The target is a DUF4258 domain-containing protein from a Chloroflexota bacterium.

Target sequence: MEEYDYTPGGRRLTKHAARRLVDRYVDVDDVIDNFSQRFAQDDGAQVFVKRRKANGYDVVIADSAGIVTVLVNVSKREIHNLARNYGWR

Starting nanobody, numbered sequentially along the chain: QVQLVESGGGLVQAGDSLRLSCAASGRILSTSPAGWFRQALGKEREFVAVIIGRRGDTYYTDSVKGRFTISRDNAKNTVYLQMNSLKPEDTAVYYCARARRNLIDGYYDPDEYDYWGQGTQVTVSS

In silico complex, binder last:
Amino acid sequence: MEEYDYTPGGRRLTKHAARRLVDRYVDVDDVIDNFSQRFAQDDGAQVFVKRRKANGYDVVIADSAGIVTVLVNVSKREIHNLARNYGWR
Amino acid sequence: QVQLVESGGGLVQAGDSLRLSCAASGRILSTSPAGWFRQALGKEREFVAVIIGRRGDTYYTDSVKGRFTISRDNAKNTVYLQMNSLKPEDTAVYYCARARRNLIDGYYDPDEYDYWGQGTQVTVSS
């Protein structure tokens, strides 16, 4: 059995996603369950975006291997830049 | 299956330029992350440069900024590394790498790349 980190909701984390979460808090399960917007990106991954209560957005990116990365408290401008660069549709 | 073939290495003198090429065959998006890493004798493989996304955003390790330029030709699915003002400390085997995933913030980590070339030797004499 391979050793993996998981979210409390049982979603598998890649090594990269686990590293991103070391110094950051985001409720990954909440973002996926209660997103404001969802996209697909050029590489086939799903993108979940949730507006924070305060300023900013949390982003969870996932594919068949699990949670690929997280972006915490990013700006609306950064969301638009990411969408253009990675083909969020 | 994706295969990567590097070319363009060789023996040059300090101050010279070289251009490395990395042609990809197989099914991989031309805009997927494409990077160059290098490994000097007795050292770990280190990040050199990457080009990512539709815009072709580029990132470099500090020691090569201003001297090396990564570029790509999407029609040929080929990535290039233009190396100017070469120094003896640039001597290494240079590897190209490609990833299936977009590497928004993990591009410097060799473990994030799925496909690797066999490497091309660059030797810079003083």

All structures and binding effects described here are computed predictions, not measurements.

Step 1 applies Gly53Gln/Asp105His/Gly106Lys to the starting nanobody, our initial reference. In CDR2, Gly53 grazes target Asn85 and Tyr86. In CDR3, Asp105 hydrogen-bonds to target His16 and forms a salt bridge with target Arg20, while Gly106 only brushes His16. In this variant, the binder's predicted hold on the target is weaker. No reliable pose emerges, so we cannot inspect the new contacts or separate the three mutations. The reference stays.

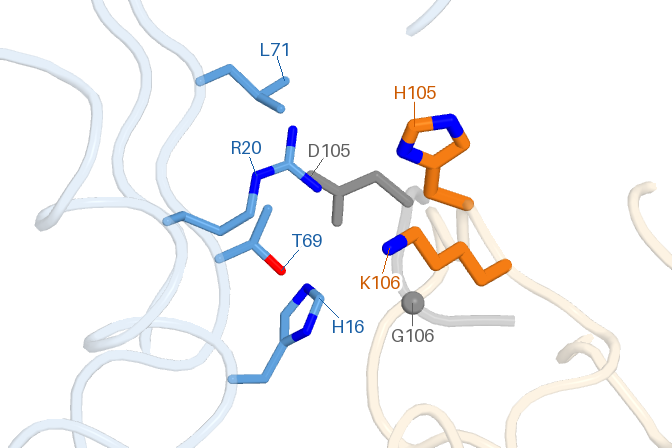
Asp105His and Gly106Lys near target His16, Arg20, Thr69 and Leu71, with old side chains in gray, new ones in orange and target residues in blue. Throughout, dashed lines are the polar contacts of just the one model drawn; a bond that most other predictions lack is treated as absent in the text.

Step 2 is Asp57Glu/Asp105Tyr/Glu112Ile. Asp57 in CDR2 hydrogen-bonds to target Asn85, Asp105 engages target His16 and Arg20, and Glu112 in CDR3 rests on His16 and pairs with target Arg19. The predicted effect on binding is about neutral, and the reference is kept. Glu57 preserves the bond to Asn85, Tyr105 makes a backbone hydrogen bond to His16 and lies against target Arg20 and Leu71, and Ile112 still touches His16. Two salt bridges disappear, but added packing, here and at binder Leu29, Arg55 and Leu103, may compensate.

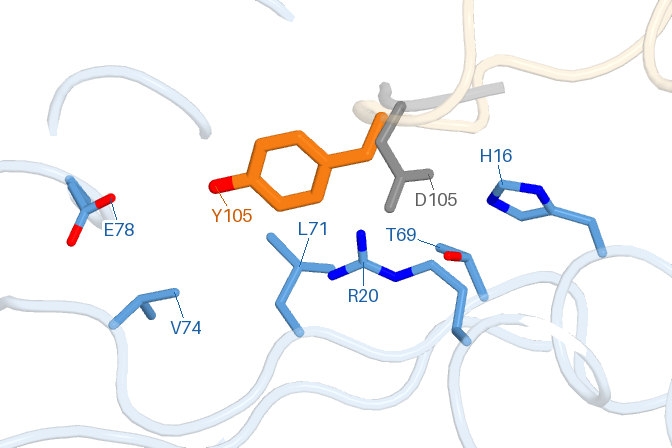
Asp105Tyr with target His16, Arg20, Thr69 and Leu71.

Step 3 alters CDR2 with Arg54Lys/Arg55Pro/Asp57Glu. All three original residues hydrogen-bond to target Asn85, the two arginines through backbone bonds. Arg54 also forms a salt bridge with target Asp42, while Arg55 sits near the like charge of target Arg84. This binder is predicted to underperform the reference and is set aside. It has no dependable pose. Proline restricts the backbone and lacks an amide hydrogen, but we cannot single it out among three mutations.

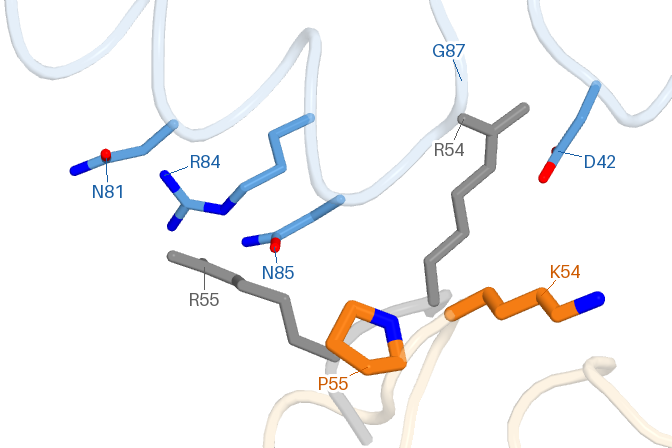
Arg54Lys and Arg55Pro beside target Asp42, Arg84 and Asn85.

Step 4 takes Arg54Lys alone, changing the residue that links target Asp42 and Asn85. With Arg54Lys in place, predicted binding falls, so the reference stands. Again the complex cannot be modelled with confidence, which shows that this mutation could account for step 3 by itself. Lysine keeps the charge, so the position probably depends on arginine's longer reach or its flat guanidinium group, which can donate several hydrogen bonds.

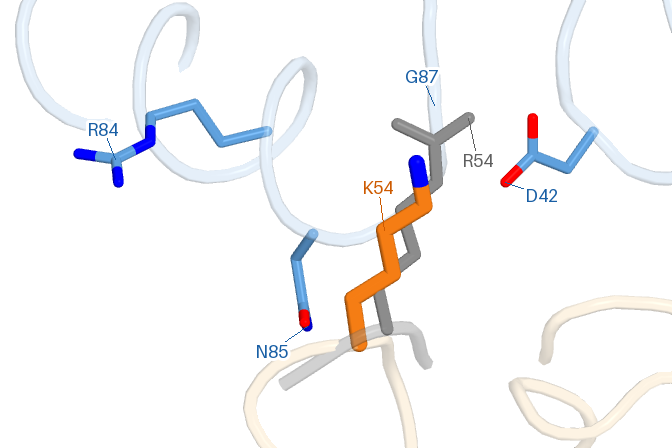
Arg54Lys with target Asp42, Arg84, Asn85 and Gly87.

Step 5 is Leu29Arg/Pro110Glu/Glu112His. Leu29 in CDR1 hardly reaches target Asp42 and Asp43, Pro110 in CDR3 has no lasting target contact, and Glu112 contacts target His16 and Arg19. In this variant, the modelled hold on the target is far stronger, and it becomes the reference. Arg29 packs against both aspartates and forms a salt bridge with Asp42, which also gains a hydrogen bond from binder Asn102. Glu110 makes no steady contact, and His112 stays on His16 without the bridge to Arg19. Placing a positive charge at an acidic loop is a plausible source of the gain, though the three mutations are not separated here.

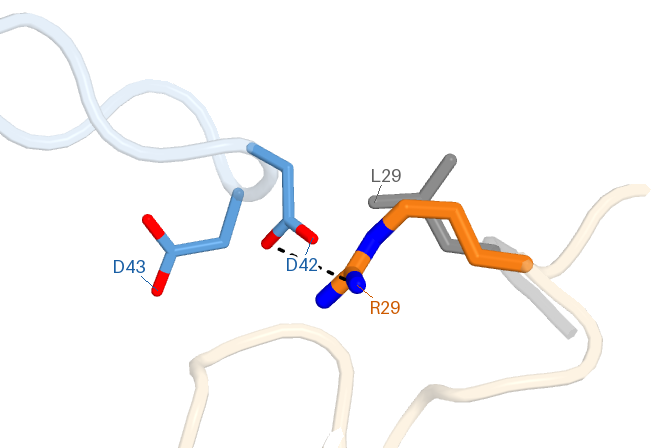
Leu29Arg beside target Asp42 and Asp43.

Step 6 makes Ile52Lys in CDR2, where the isoleucine only skims target Asn85 and Tyr86. The computed effect is favorable for binding, and Lys52 joins the reference. The lysine hydrogen-bonds to Tyr86, and binder Ile104 picks up packing against target Leu71. A long side chain with a polar tip probably helps by supplying a bond that isoleucine cannot make.

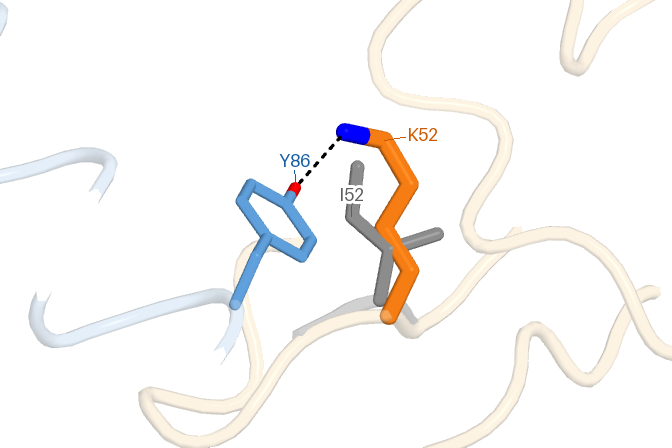
Ile52Lys next to target Tyr86.

Step 7 is Arg101Tyr in CDR3. The arginine forms a salt bridge with target Asp63 and leans on target Val68. The binder with Arg101Tyr is predicted to fall far short of the reference, and the mutation is dropped. No trustworthy pose is found. Tyrosine is uncharged and rigid, so it presumably cannot replace a flexible side chain that both lies along a valine and ends at a carboxylate.

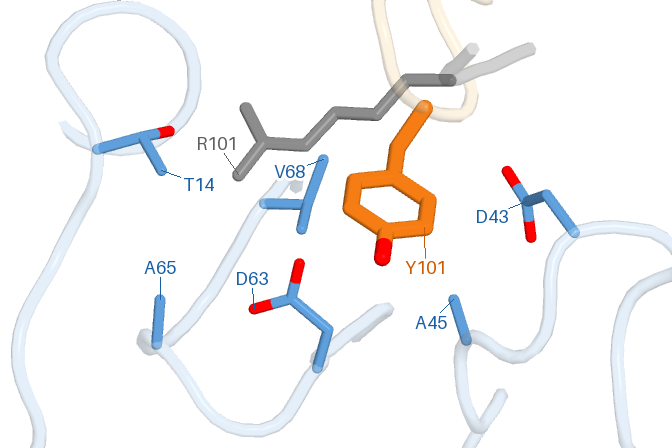
Arg101Tyr among target Thr14, Asp43, Asp63 and Val68.

Step 8 is Asn102Arg, also in CDR3. Asn102 hydrogen-bonds to target Asp42, makes a backbone hydrogen bond to target Asp43, and packs against Asp43 and target Tyr86. With Asn102Arg in place, expected binding declines, and the asparagine is retained. Arg102 keeps the backbone bond and packing, forms a salt bridge with Asp42 and reaches target Gln41, but binder Arg29 loses its packing on Asp43. Since binder Arg29 and Arg54 already pair with Asp42, a third arginine may crowd the site. A new salt bridge need not be a net gain.

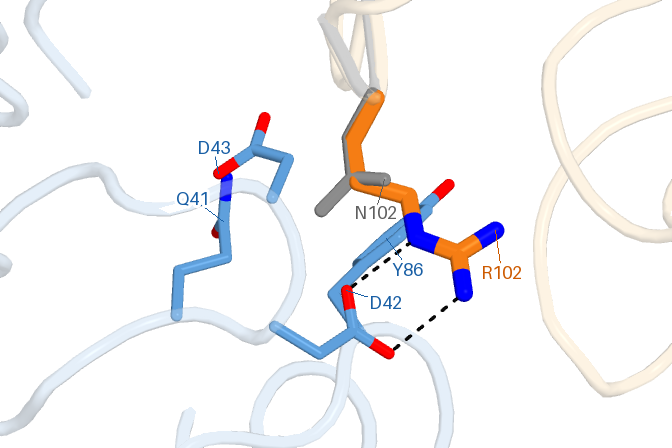
Asn102Arg with target Gln41, Asp42, Asp43 and Tyr86.

Step 9 is Gly106Asn, at the CDR3 glycine that just brushes target His16. In the Gly106Asn variant, the predicted hold on the target is much weaker, and the reference is unchanged. Asn106 packs against His16, but neighboring Asp105 loses its packing on target His16 and Thr69, and binder Arg29 loses a hydrogen bond to the backbone of target Asp42. The loop may need glycine's small size or backbone freedom to seat properly.

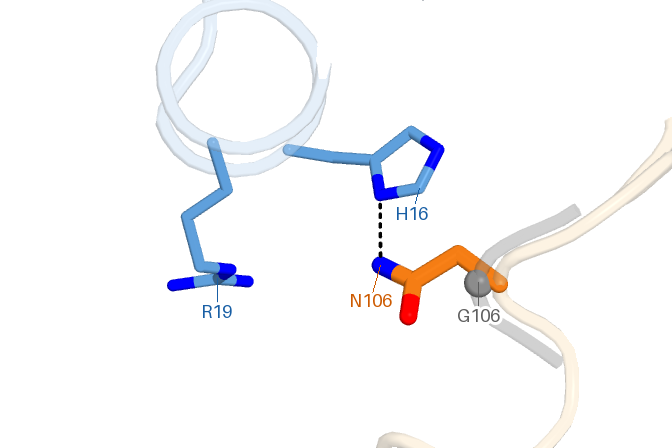
Gly106Asn near target His16 and Arg19.

Step 10 is Asp105Leu. In the current reference, Asp105 hydrogen-bonds to target His16 and Thr69, forms a salt bridge with target Arg20, and packs against all three. The predicted effect is unfavorable for binding, so the aspartate stays. Leu105 keeps the packing and extends it to target Leu71, but loses the hydrogen bonds and the bridge, apparently a poor exchange. Tyr105 was tolerated in step 2, but it retained a hydrogen bond to His16 and came with two other mutations.

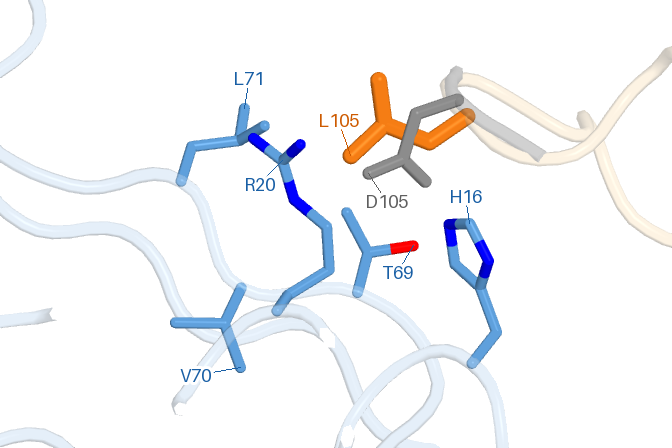
Asp105Leu against target His16, Arg20, Thr69 and Leu71.

Step 11 returns to CDR2 with Arg54Thr, replacing the arginine that pairs with target Asp42 and holds target Asn85 through backbone hydrogen bonds. This binder is expected to bind less well than the reference and is not carried forward. Thr54 keeps those bonds and adds one to the backbone of Asn85, but the salt bridge is gone. Taken with step 4, this suggests that the position needs arginine in particular, as neither a short polar group nor another positive charge substitutes for it.

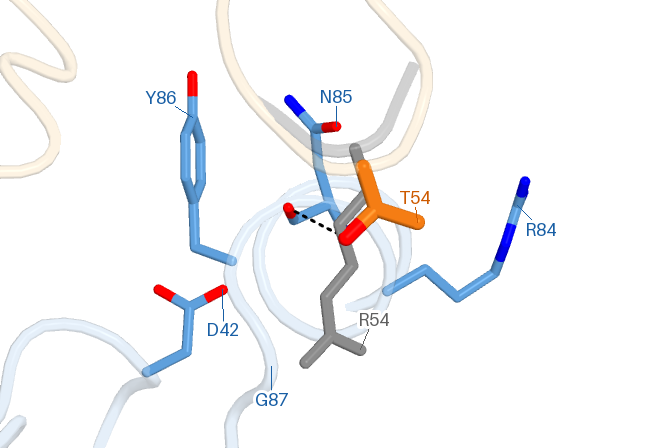
Arg54Thr with target Asp42, Asn85 and Tyr86.

Step 12 combines Gly53Leu/Ile104Phe/His112Ser. Gly53 lies at the edge of target Asn85 and Tyr86, and His112 rests on target His16. Ile104 in CDR3 sits against a largely hydrophobic patch formed by target Leu71, Leu82 and Tyr86. With these mutations in place, predicted binding falls sharply, and none is kept. The variant has no reliable pose. Extra bulk at both 53 and 104 might overfill the space around Tyr86, but no mutation can be blamed individually.

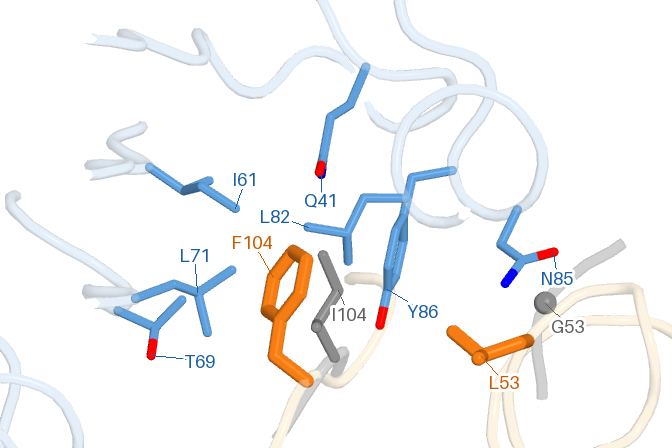
Ile104Phe and Gly53Leu with target Leu71, Leu82, Asn85 and Tyr86.

Step 13 is Arg101Lys, at the residue that spans target Asp63 and Val68. In the Arg101Lys variant, the computed hold on the target is weaker, so the reference stands. Lys101 preserves the salt bridge but no longer packs on Val68, and binder Ile104 loses contact with target Leu71. The loss is smaller than with tyrosine, which suggests that charge does part of the work and arginine's shape does the rest.

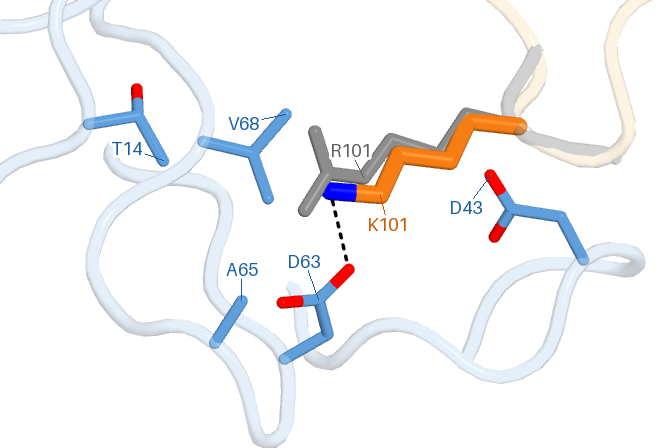
Arg101Lys with target Asp43, Asp63, Ala65 and Val68.

Step 14 is Gly106Tyr, putting an aromatic ring where glycine scarcely meets target His16. The predicted effect is strongly unfavorable for binding, and the glycine remains. Tyr106 packs against target His16, Val68 and Thr69, while binder Asp105 loses its packing on His16. Two quite different side chains at 106 have now disturbed the same neighbor, so the position is probably best left without one.

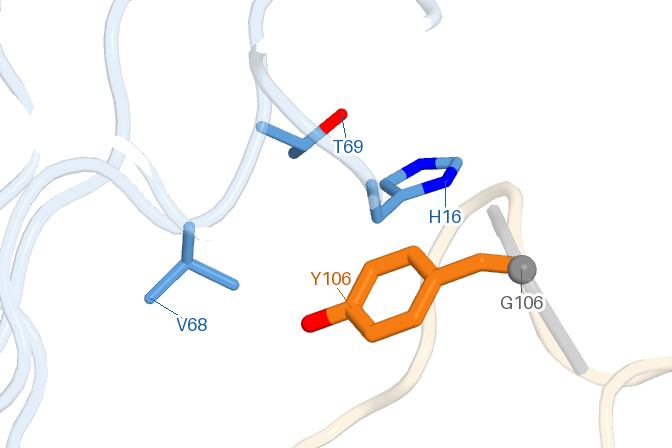
Gly106Tyr against target His16, Val68 and Thr69.

Step 15 is Arg29Asn in CDR1. Arg29 packs on target Asp42 and Asp43, and engages Asp42 through both a salt bridge and a hydrogen bond to its backbone. The binder with Arg29Asn is predicted to trail the reference by a wide margin, and the arginine is kept. Asn29 makes no persistent target contact, probably because it is short and uncharged. This isolates the importance of Arg29 and supports the idea that it contributed to the gain in step 5.

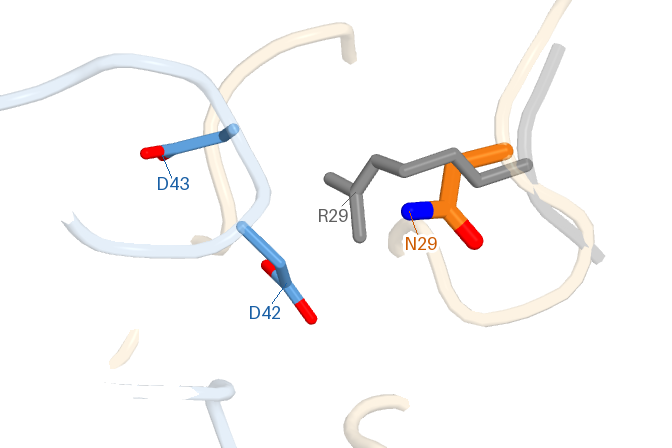
Arg29Asn beside target Asp42 and Asp43.

Step 16 is Thr31Ser/Gly53Leu/Arg101His. Thr31 in CDR1 grazes target Asp42, Gly53 grazes target Asn85 and Tyr86, and Arg101 contacts target Asp63 and Val68. With the three mutations in place, modelled binding drops steeply, and the reference stays. No credible pose is obtained. A short, mostly neutral histidine is likely a poor substitute at 101, in line with steps 7 and 13, but Gly53Leu also appeared in step 12 and the causes cannot be disentangled.

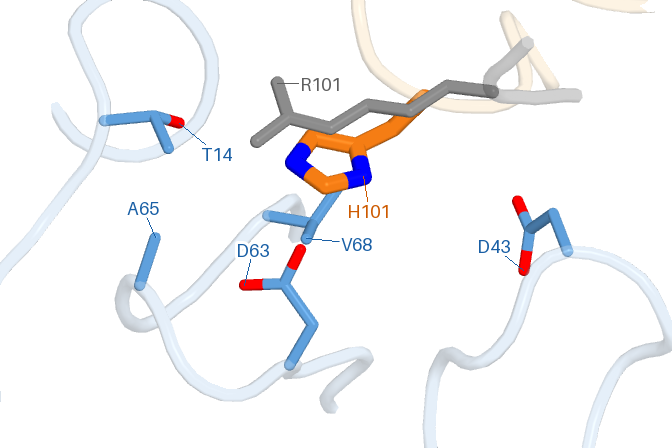
Arg101His among target Thr14, Asp43, Asp63 and Val68.

The best design overall is the reference from step 6, carrying Leu29Arg/Ile52Lys/Pro110Glu/Glu112His. It is predicted to bind far better than the starting nanobody, and its interface is modelled with confidence.

Final sequence: QVQLVESGGGLVQAGDSLRLSCAASGRIRSTSPAGWFRQALGKEREFVAVIKGRRGDTYYTDSVKGRFTISRDNAKNTVYLQMNSLKPEDTAVYYCARARRNLIDGYYDEDHYDYWGQGTQVTVSS

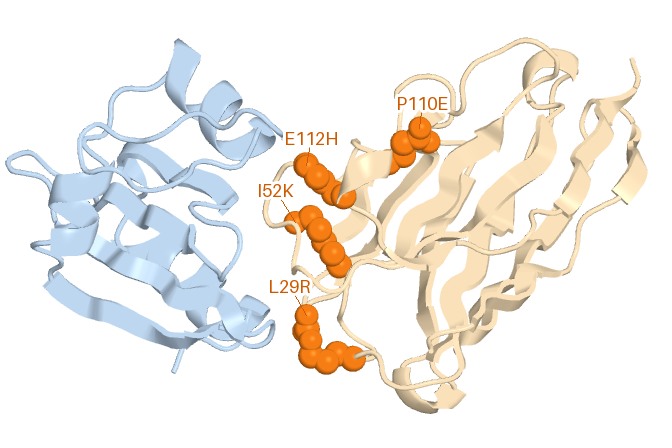
The whole final complex, with the target in pale blue, the binder in pale orange and the side chains that differ from the start as orange spheres.

For this target, the predictions favor arginine at three binder positions: 29 and 54 facing target Asp42, and 101 facing target Asp63 and Val68. Between them, a compact polar asparagine at 102 suits target Asp42 and Asp43. On the helix bearing target Asn85 and Tyr86, they favor a lysine at 52 that bonds to the tyrosine, alongside the hydrogen bonds that binder residues 54, 55 and 57 make to the asparagine. The helix bearing target His16 and Arg20 is well served by aspartate at binder position 105, with glycine beside it at 106. The best design also keeps hydrophobic Ile104 against target Leu71, Leu82 and Tyr86, and acidic Asp109 against target Arg19, though neither is tested alone.

The predictions argue against replacing the three key arginines, even with lysine at 54 or 101, and against adding another at 102. They also disfavor a side chain at 106 and a purely hydrophobic one such as leucine at 105. Enlarging Gly53 calls for caution, although it is only tried alongside other mutations. Above all, they favor keeping the existing charge pairs and hydrogen bonds over adding contacts that displace them.